The target is the DNA mismatch repair protein MutT from Candidatus Woesearchaeota.

Target sequence: MKYDNPIPTVDLVIEYEDGIVIIERAGTPKGYALPGGHVDYGESTETAAIREAKEETNLDVSNLKLIGVFSDPLRDSRGHRMSIAYSAKGMGELKRGSDAKTVQVYSLDQIPKLAFDHDDILMRYKQNENH

Starting nanobody, numbered sequentially along its chain: QVQLQESGGGLVQPGGSLRLSCAASGFTVSDYYMGWFRQAPGKEREFVAASLAAIRATNYADSVKGRFTISTDNAKNTVYLQMNSLNSGDTAVYYCAAGDPGVYGARRPDDYDYWGQGTQVTVSS

Predicted structure:
Amino acid sequence: MKYDNPIPTVDLVIEYEDGIVIIERAGTPKGYALPGGHVDYGESTETAAIREAKEETNLDVSNLKLIGVFSDPLRDSRGHRMSIAYSAKGMGELKRGSDAKTVQVYSLDQIPKLAFDHDDILMRYKQNENH
Amino acid sequence: QVQLQESGGGLVQPGGSLRLSCAASGFTVSDYYMGWFRQAPGKEREFVAASLAAIRATNYADSVKGRFTISTDNAKNTVYLQMNSLNSGDTAVYYCAAGDPGVYGARRPDDYDYWGQGTQVTVSS
């Protein structure tokens, strides 16, 4: 029997130099987003988070902390995807990945409106950091 | 030109059922976020249900889960809201809405670009 499952993804709130790393998407949908991507078959969500951070920002990340699971079936208009979201500390030289238009560091109160449900991820991150 | 026209509202007894229809023109309903919202007197417009049929995804407000079902008929370019087990808390004007699936979500009124004029649903006590 075939199962029609959602695709697991990760997204990261990467703390880097006094701010949060945000990418500008080059592809569809356009807009600003947290770094992230699909979890590959055979890897953990932690491994996917580290890999996607490196691929999209060139940063090595550590101190992964789970923010939560974001599973609204409508969160991504491209298809049913769920996100396991982490905060992390970024180290190294920030460089955009080949799939991003830009990558920048924003102070938390200056982050633009984000794609998908990434503003909800940020809101929960903020709640966690204030404790 | 985009137009949305709701129908199917009316008076119903508690425990009863109604099916609302939203006929659309100017776009293909399966390619858009299609949402139902409702507004009771003196209250804010609240989310009821939404779908994006192209990806076979739906979501519902907690207060209606298990009782309401959103669906589409692509041949008629029409979206339905089947409402079962109605109670007095469901009394409201129901609005159909459509939003271009861009980068943002489908839960808030501001996520939708086009709105119908509404249809009244009244559940008698």
């Amino acid at each position: 029997m075939k199962y029609d499952n959602p695709i697991p993804t990760v997204d990261l709130v990467i703390e880097y130099e006094d701010g949060i790393v945000i990418i500008e998407r080059a592809g569809t949908p356009k807009g600003y987003a947290l770094p992230g991507g699909h979890v590959d078959y055979g890897e953990s969500t932690e491994t996917a988070a580290i890999r996607e951070a490196k691929e999209e920002t060139n940063l090595d990340v550590s101190n992964l902390k789970l923010i939560g699971v974001f599973s609204d079936p409508l969160r991504d208009s491209r298809g049913h995807r769920m996100s396991i979201a982490y905060s992390a500390k970024g180290m190294g030289e920030l460089k955009r990945g080949s799939d991003a238009k830009t990558v920048q560091v924003y102070s938390l109160d200056q982050i633009p409106k984000l794609a998908f449900d990434h503003d909800d991820i940020l809101m929960r991150y903020k709640q966690n950091e204030n404790h | 030109q985009v137009q949305l026209q709701e129908s199917g509202g009316g008076l119903v007894q508690p425990g009863g059922s109604l099916r609302l229809s939203c006929a659309a023109s100017g776009f293909t309903v399966s390619d858009y976020y299609m949402g139902w919202f409702r507004q009771a007197p003196g209250k804010e417009r609240e989310f009821v249900a939404a779908s994006l049929a192209a990806i076979r995804a739906t979501n519902y407000a907690d207060s209606v889960k298990g009782r309401f079902t959103i669906s589409t008929d692509n041949a008629k370019n029409t979206v339905y809201l089947q409402m079962n087990s109605l109670n007095s808390g469901d009394t409201a004007v129901y609005y159909c809405a459509a939003g271009d699936p861009g980068v943002y979500g489908a839960r808030r009124p501001d996520d939708y670009d086009y709105w119908g004029q509404g249809t009244q649903v009244t559940v008698s006590s």

All structures and binding effects described here are computed predictions, so experiments might show something different.

## Design 1: Leu52Ile, Arg107Asn

In the starting nanobody, our first reference, Leu52 in CDR2 rests against the target's Ser77, and Arg107 in CDR3 forms a salt bridge with the target's Asp72. With Leu52Ile and Arg107Asn, predicted binding is much weaker. No reliable pose emerges, so the contacts cannot tell us whether the altered branching or the lost charge matters more.

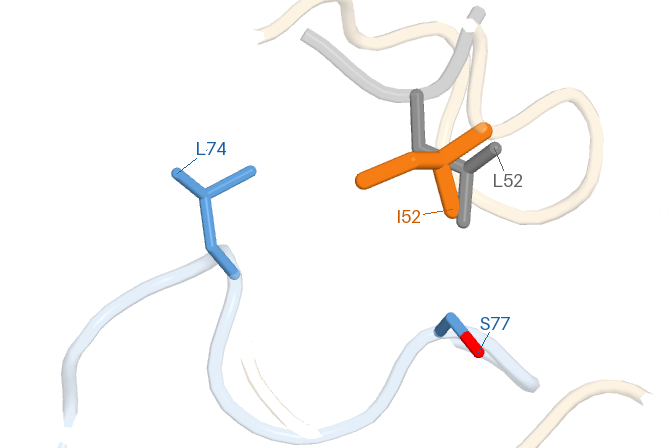
Leu52Ile beside target Leu74 and Ser77, with the old side chain gray, the new one orange and target residues blue. Dashes in these pictures mark polar contacts in a single prediction; only those that persist from model to model count as bonds in the text.

## Design 2: Ala54Lys, Thr58Gln

Both mutations lie in CDR2, where Ala54 has no steady contact and Thr58 only grazes target Pro73 and Leu74. The pair is expected to enhance affinity, and this design becomes the reference.

Lys54 just reaches target Ser77, and Gln58 stays peripheral, so the contacts do not explain the gain. It comes even though the binder's Ala57 loses its packing on target Leu74 and its Arg107 loses the bridge to target Asp72.

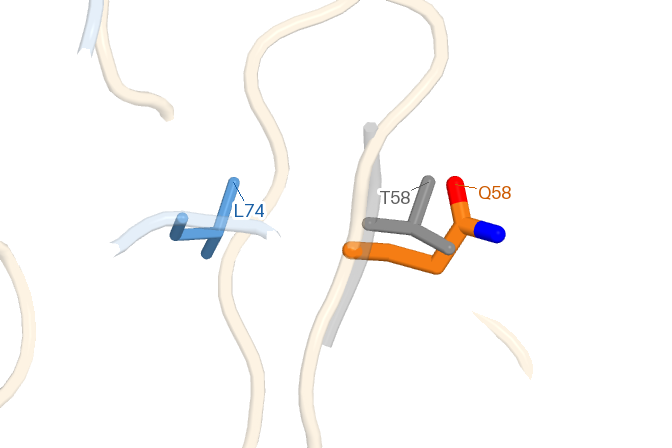
Thr58Gln next to target Leu74.

## Design 3: Ser51Lys, Gly99Gln, Val103Ser

Ser51 in CDR2 brushes target Leu74. In CDR3, Gly99 has no steady partner, while Val103 packs against target Pro29, Lys30 and Ala115 and shares a backbone-to-backbone hydrogen bond with target Phe116. Together the three mutations are predicted to strengthen binding, and all enter the reference.

Ser103 keeps the Pro29 and Phe116 contacts and adds a hydrogen bond to the backbone of target Lys30. The binder's Tyr33 gains one to the backbone of target Ser77. A small hydroxyl side chain plausibly suits the exposed loop backbone, though Lys51 and Gln99, which add no contacts, could contribute indirectly.

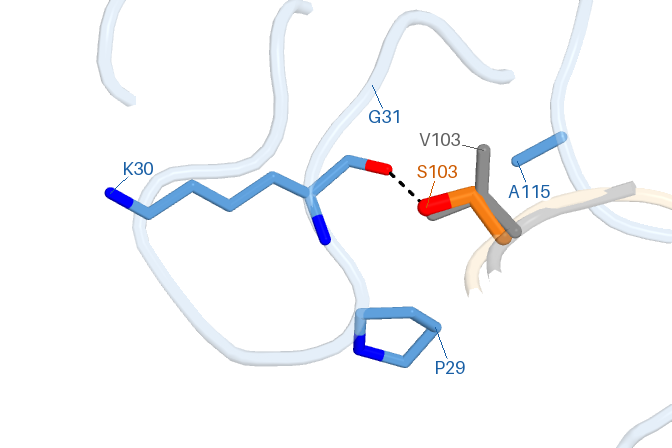
Val103Ser among target Pro29, Lys30, Gly31 and Ala115.

## Design 4: Ala57Asn, Asp111Tyr

Ala57 in CDR2 sits against target Pro73, and Asp111 in CDR3 lightly touches target Lys113. Changing them to asparagine and tyrosine is expected to reduce affinity sharply. The binder cannot be placed with confidence. Crowding near Pro73 is one possibility, but either mutation could be responsible.

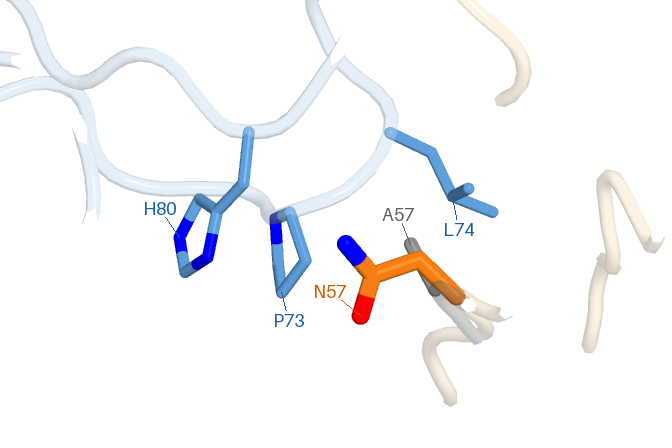
Ala57Asn with target Pro73, Leu74 and His80.

## Design 5: Leu52Met, Asn59Phe

In CDR2, Leu52 packs against target Ser77, while Asn59 hydrogen-bonds to target Asp72 and lies against both it and Leu74. Predicted binding is far weaker with methionine and phenylalanine in their places. There is no dependable pose to inspect, but phenylalanine cannot donate the amide's hydrogen bond, which may leave the target's carboxylate poorly matched.

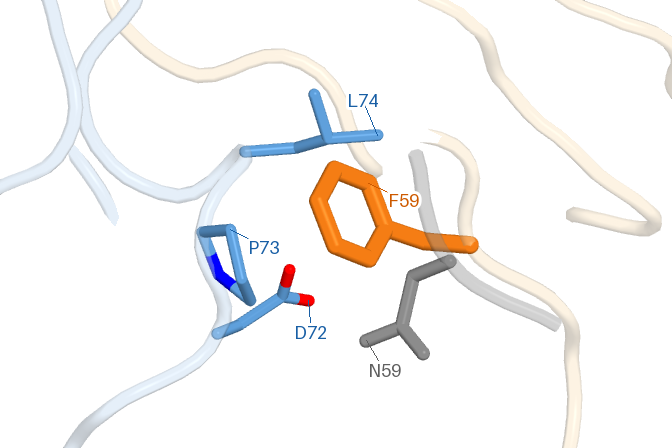
Asn59Phe beside target Asp72, Pro73 and Leu74.

## Design 6: Asn59Pro, Tyr104Leu, Arg107Pro

These mutations replace Asn59, the hydrogen-bond partner of target Asp72; Tyr104, which lies along target Lys113, Leu114 and Ala115; and Arg107, now only grazing Asp72. They are predicted to weaken binding greatly, and the pose becomes uncertain. Proline restricts the backbone and lacks an amide hydrogen, so distortion of CDR2 and CDR3 could compound the loss of the aromatic ring.

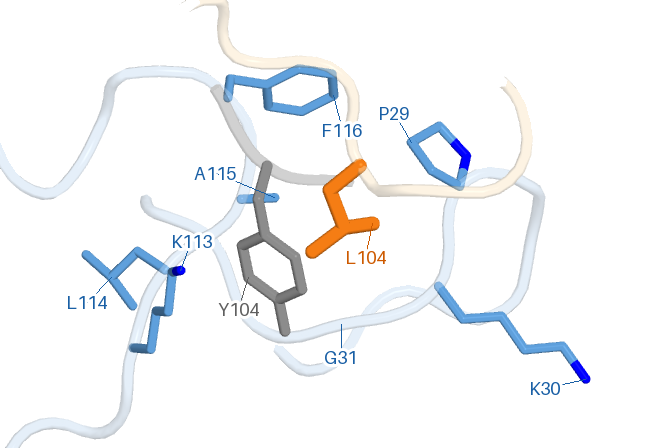
Tyr104Leu with target Pro29 to Gly31 and Lys113 to Phe116.

## Design 7: Ala50Leu, Ala57Met, Pro101Ser

Ala50 and Ala57 are small CDR2 residues, the first skimming target Leu74 and the second packing against target Pro73. Pro101 in CDR3 just reaches target Ser77. With all three mutated, predicted binding is much weaker, and no trustworthy pose remains. The larger side chains may not fit, or CDR3 may miss the rigidity of proline.

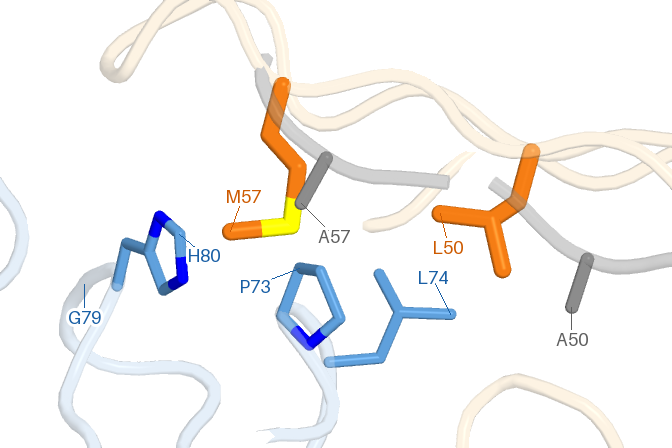
Ala57Met and Ala50Leu near target Pro73, Leu74, Gly79 and His80.

## Design 8: Tyr33His, Tyr104Thr

Tyr33 in CDR1 packs against target Leu74 and Ser77 and hydrogen-bonds to both backbones. Tyr104 covers target Lys113 to Ala115. Replacing the two tyrosines is expected to reduce affinity substantially.

The binder shifts, leaving His33 barely in reach of target Ser77. Thr104 meets target Pro29, Ala115 and Phe116, bonding to the last one's backbone. Other contacts form too, but the binder's Gly102 and Ser103 lose their respective hydrogen bonds to target Ser77 and Lys30. One or both tyrosines probably help hold the original orientation.

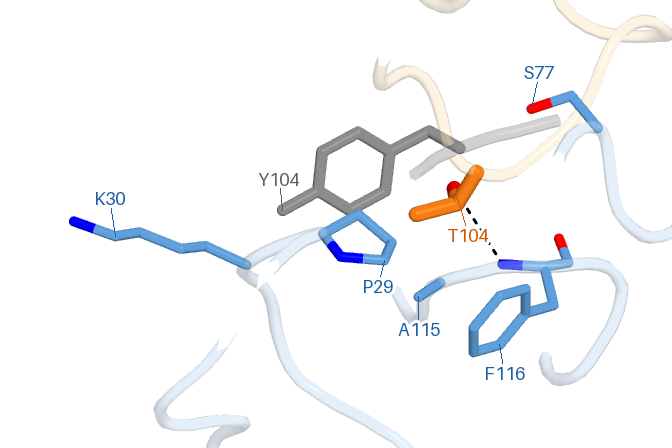
Tyr104Thr with target Pro29, Lys30, Ser77, Ala115 and Phe116, the old binder overlaid on the new pose.

## Design 9: Tyr33Phe, Ile55Leu

Tyr33Phe removes the hydroxyl from a residue that bonds to the backbone of target Leu74 and Ser77. Ile55Leu reshapes a CDR2 side chain resting on target Gly79. Predicted binding is far weaker, with no well-defined pose. The hydroxyl may be important, although this design cannot separate its loss from the change at position 55.

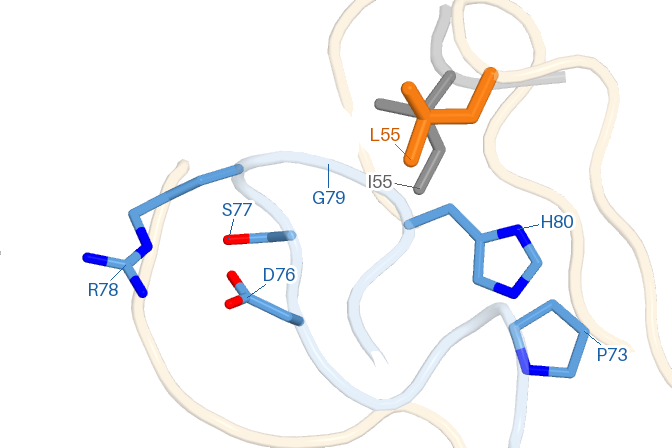
Ile55Leu beside target Pro73 and Asp76 to His80.

## Design 10: Pro101Leu, Arg107Tyr

In the reference, Pro101 and Arg107 make only glancing contact with target Ser77 and Asp72, respectively. Leucine and tyrosine here are predicted to weaken binding.

Leu101 now packs against target Ser77, and Tyr107 against Asp72 and Leu74, with a hydrogen bond to Asp72. However, the binder's Gly102 loses its bond to Ser77, and its Asn59 and Ser103 lose packing on target Leu74 and Pro29. The new contacts seem to cost more than they bring.

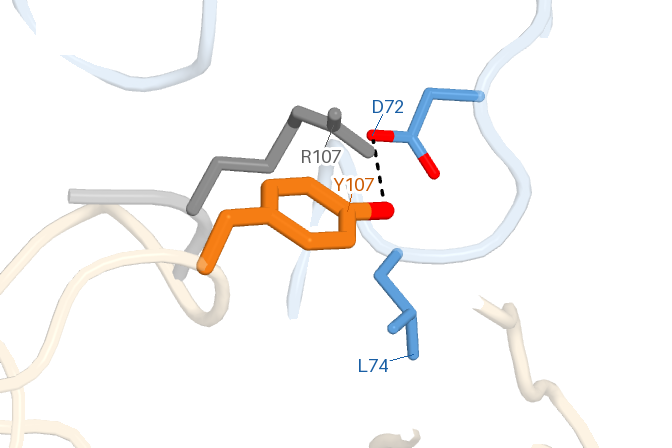
Arg107Tyr with target Asp72 and Leu74.

## Design 11: Gln58Val, Gly102Asn

Gln58 skims target Pro73 and Leu74, while Gly102 in CDR3 uses its backbone to hydrogen-bond with target Ser77. Mutating both is expected to reduce affinity markedly.

Val58 remains peripheral, and Asn102 only brushes target Pro29 and Ser77, without the hydrogen bond. Glycine may permit a close approach or backbone shape that asparagine does not.

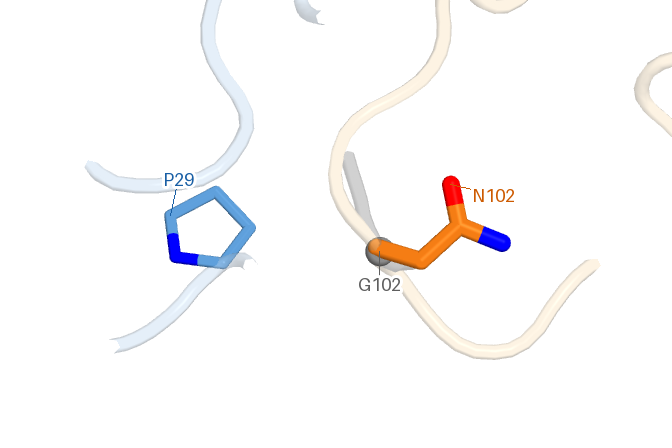
Gly102Asn near target Pro29.

## Design 12: Asn59Tyr, Ser103Met, Gly105Ile

Asn59 hydrogen-bonds to target Asp72, Ser103 bonds to the backbone of target Lys30 and Phe116, and Gly105 in CDR3 scarcely touches Phe116. With larger side chains at all three, predicted binding is weaker.

Ile105 packs against target Leu74, Arg75 and Phe116, Met103 spreads over target Arg25, Pro29, Ala115 and Phe116, and the binder's Arg107 gains a salt bridge to target Asp120. Yet the hydrogen bonds to Asp72 and Lys30 disappear, as does the one from the binder's Tyr33 to target Ser77. Those losses may outweigh the added packing.

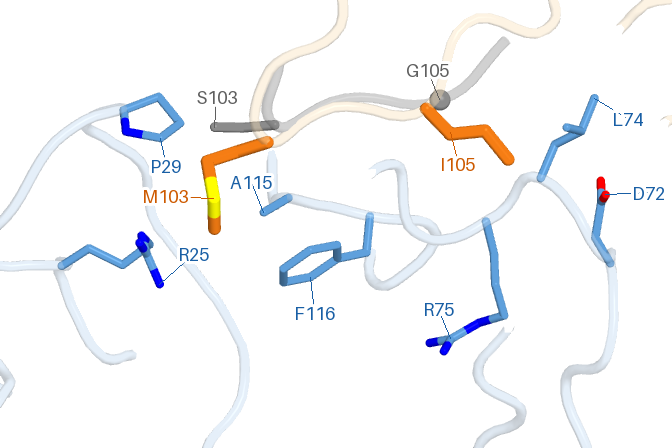
Ser103Met and Gly105Ile among target Arg25, Pro29, Leu74, Arg75, Ala115 and Phe116.

## Design 13: Arg56Gly, Gln58Ala, Ser103Leu

Arg56 in CDR2 forms a salt bridge with target Asp4, Gln58 grazes target Pro73 and Leu74, and Ser103 bonds to target Lys30 and Phe116. These mutations are predicted to weaken binding considerably.

Gly56 makes no steady contact, and Ala58 stays marginal. Leu103 keeps the backbone bond to Phe116 and packs much as the original valine did, without the Lys30 bond. Losing that bond and the salt bridge is the likely cost.

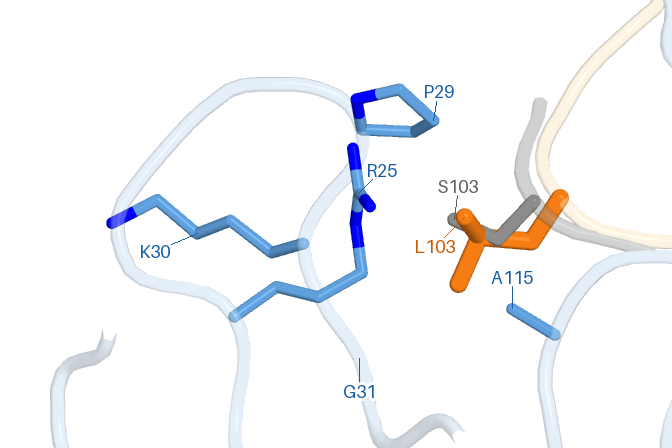
Ser103Leu with target Arg25, Pro29, Lys30, Gly31 and Ala115.

## Design 14: Asp100Glu, Gly105Phe

In CDR3, Asp100 has no steady target contact, and Gly105 only just reaches target Phe116. With glutamate and phenylalanine, predicted binding is stronger, making this the new reference.

Phe105 packs against target Asp72, Leu74, Arg75, Phe116 and Asp117, while Glu100 stays out of contact. The binder's Arg107 gains a salt bridge to Asp120 on a target helix, although its Tyr33 loses the Ser77 bond and its Asn59 no longer packs on Leu74. The ring probably helps by filling space between two target loops, but it is not tested apart from Glu100. Unlike in design 12, this space is filled with the hydrogen bonds to Asp72 and Lys30 intact.

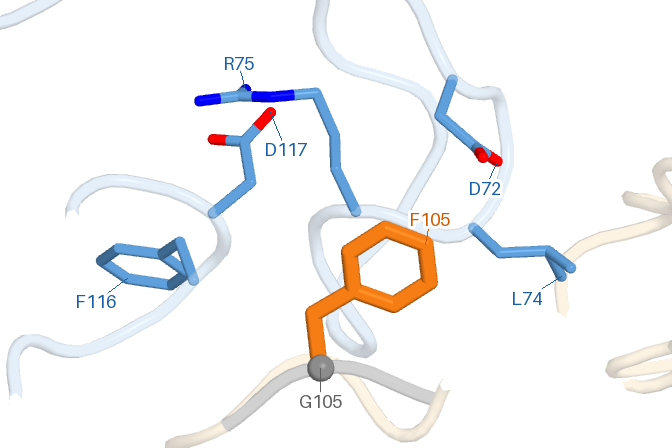
Gly105Phe among target Asp72, Leu74, Arg75, Phe116 and Asp117.

## Design 15: Ala50Glu, Ile55Met

Ala50 lightly touches target Leu74, and Ile55 rests on target Gly79. This pair of CDR2 mutations is expected to reduce affinity greatly.

Both new side chains pack against Leu74, Met55 also contacts target Ser77 and Gly79, and the binder's Lys54 bonds to the Ser77 backbone. Meanwhile, the binder's Tyr33 loses its packing on Leu74. That loss, and a carboxylate pressed against a hydrophobic residue, may explain the result.

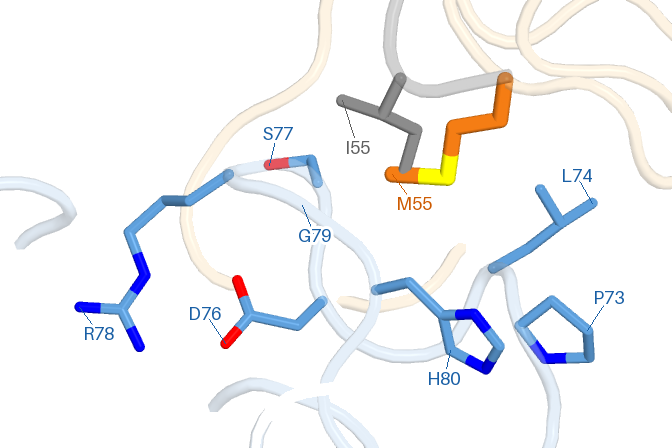
Ile55Met beside target Pro73, Leu74 and Asp76 to His80.

## Design 16: Tyr33His, Gln58Val, Asn59Arg

Tyr33 now bonds to the backbone of target Leu74 and packs against Leu74 and Ser77. Gln58 is peripheral, and Asn59 bonds to target Asp72 while touching Pro73. After the three mutations, predicted binding is much weaker, and the pose is unreliable. Arginine could in principle pair with Asp72, but it may be too long, and histidine may fall short of tyrosine's reach.

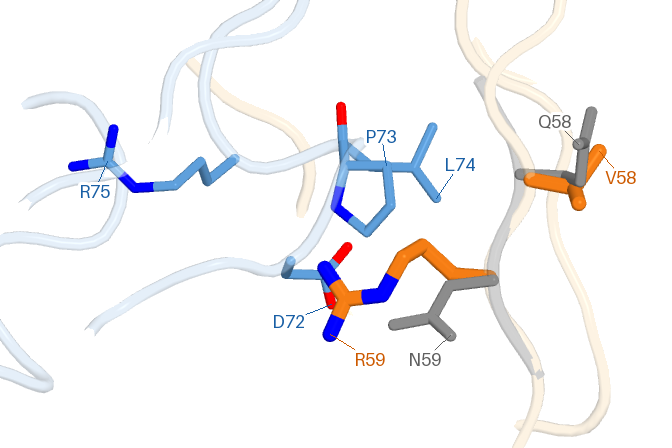
Asn59Arg and Gln58Val near target Asp72 to Arg75, with the variant overlaid on the earlier design's pose.

## Design 17: Tyr33Asn, Tyr104Leu

Tyr33 lies against target Leu74 and Ser77, and Tyr104 against target Lys113 to Ala115. Exchanging them for asparagine and leucine is predicted to weaken binding severely. No convincing pose is found, but as in design 8, smaller side chains appear unable to stand in for both rings.

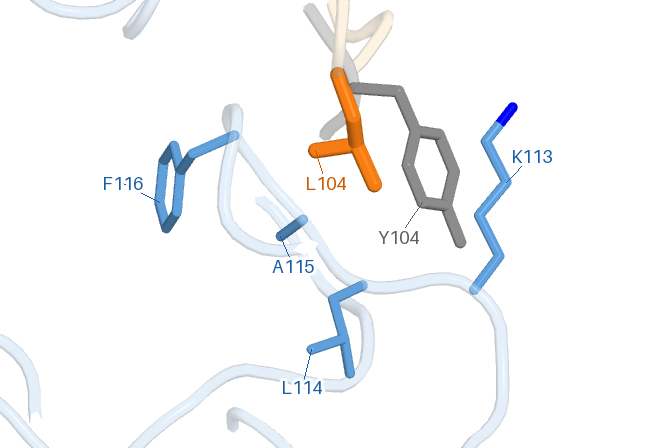
Tyr104Leu beside target Lys113 to Phe116, with the variant superimposed on the earlier design's pose.

## Design 18: Ile55Leu, Ser103Thr, Arg107Thr

Ile55 touches target Gly79, Ser103 bonds to target Lys30 and Phe116, and Arg107 pairs with target Asp120. This combination is expected to reduce affinity.

Leu55 extends its packing to target Ser77 and Arg78, and Thr103 keeps both hydrogen bonds while packing against target Lys30 and Ala115. Thr107 has no steady contact. The lost salt bridge is a plausible cause, though the other mutations may share responsibility.

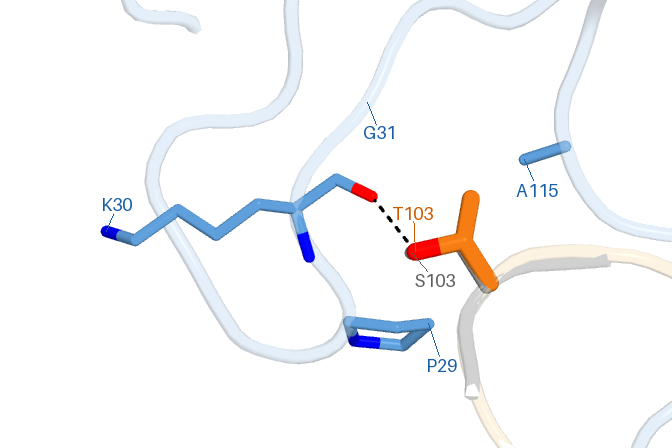
Ser103Thr with target Pro29, Lys30, Gly31 and Ala115.

## What this target wants from a binder

The best design overall is design 14, whose predicted binding is much stronger than the starting nanobody's and whose interface is modelled with confidence. It carries Ser51Lys, Ala54Lys, Thr58Gln, Gly99Gln, Asp100Glu, Val103Ser and Gly105Phe.

Final sequence: QVQLQESGGGLVQPGGSLRLSCAASGFTVSDYYMGWFRQAPGKEREFVAAKLAKIRAQNYADSVKGRFTISTDNAKNTVYLQMNSLNSGDTAVYYCAAQEPGSYFARRPDDYDYWGQGTQVTVSS

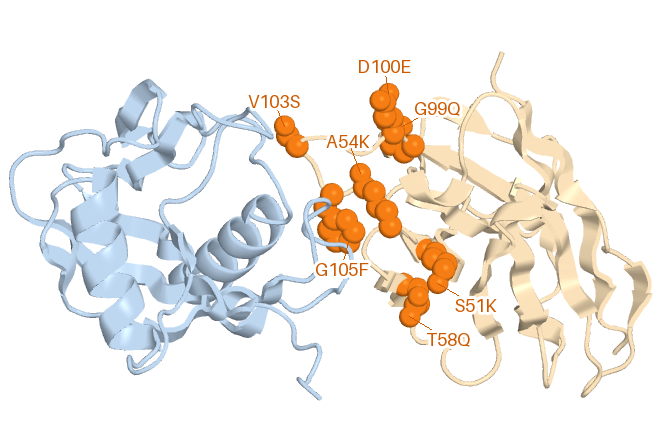
The final complex, with the target pale blue, the binder pale orange and side chains that differ from the start as orange spheres.

The predictions favor a binder that combines aromatic packing with hydrogen bonds to the target's loops. Because every design changes several residues, preferences at single positions are inferences. Three binder rings appear central: Tyr33 on target Leu74 and Ser77, Tyr104 along target Lys113 to Ala115, and Phe105 between the loops bearing Leu74 and Phe116.

Around them, the predictions favor compact hydrogen-bonding residues: Asn59 for target Asp72, Gly102 for target Ser77, and Ser103 for the backbone of target Lys30 and Phe116. The binder's Arg56 and Arg107 supply positive charge for target Asp4 and Asp120, while its Leu52, Ile55 and Ala57 fit against target Ser77, Gly79 and Pro73.

They disfavor replacing the two tyrosines, trading hydrogen bonds for bulk at binder positions 59 and 103, and enlarging the binder's Ala50, Ala57 or Gly102. Extra packing is expected to help most where it fills unused space and leaves the main polar contacts in place.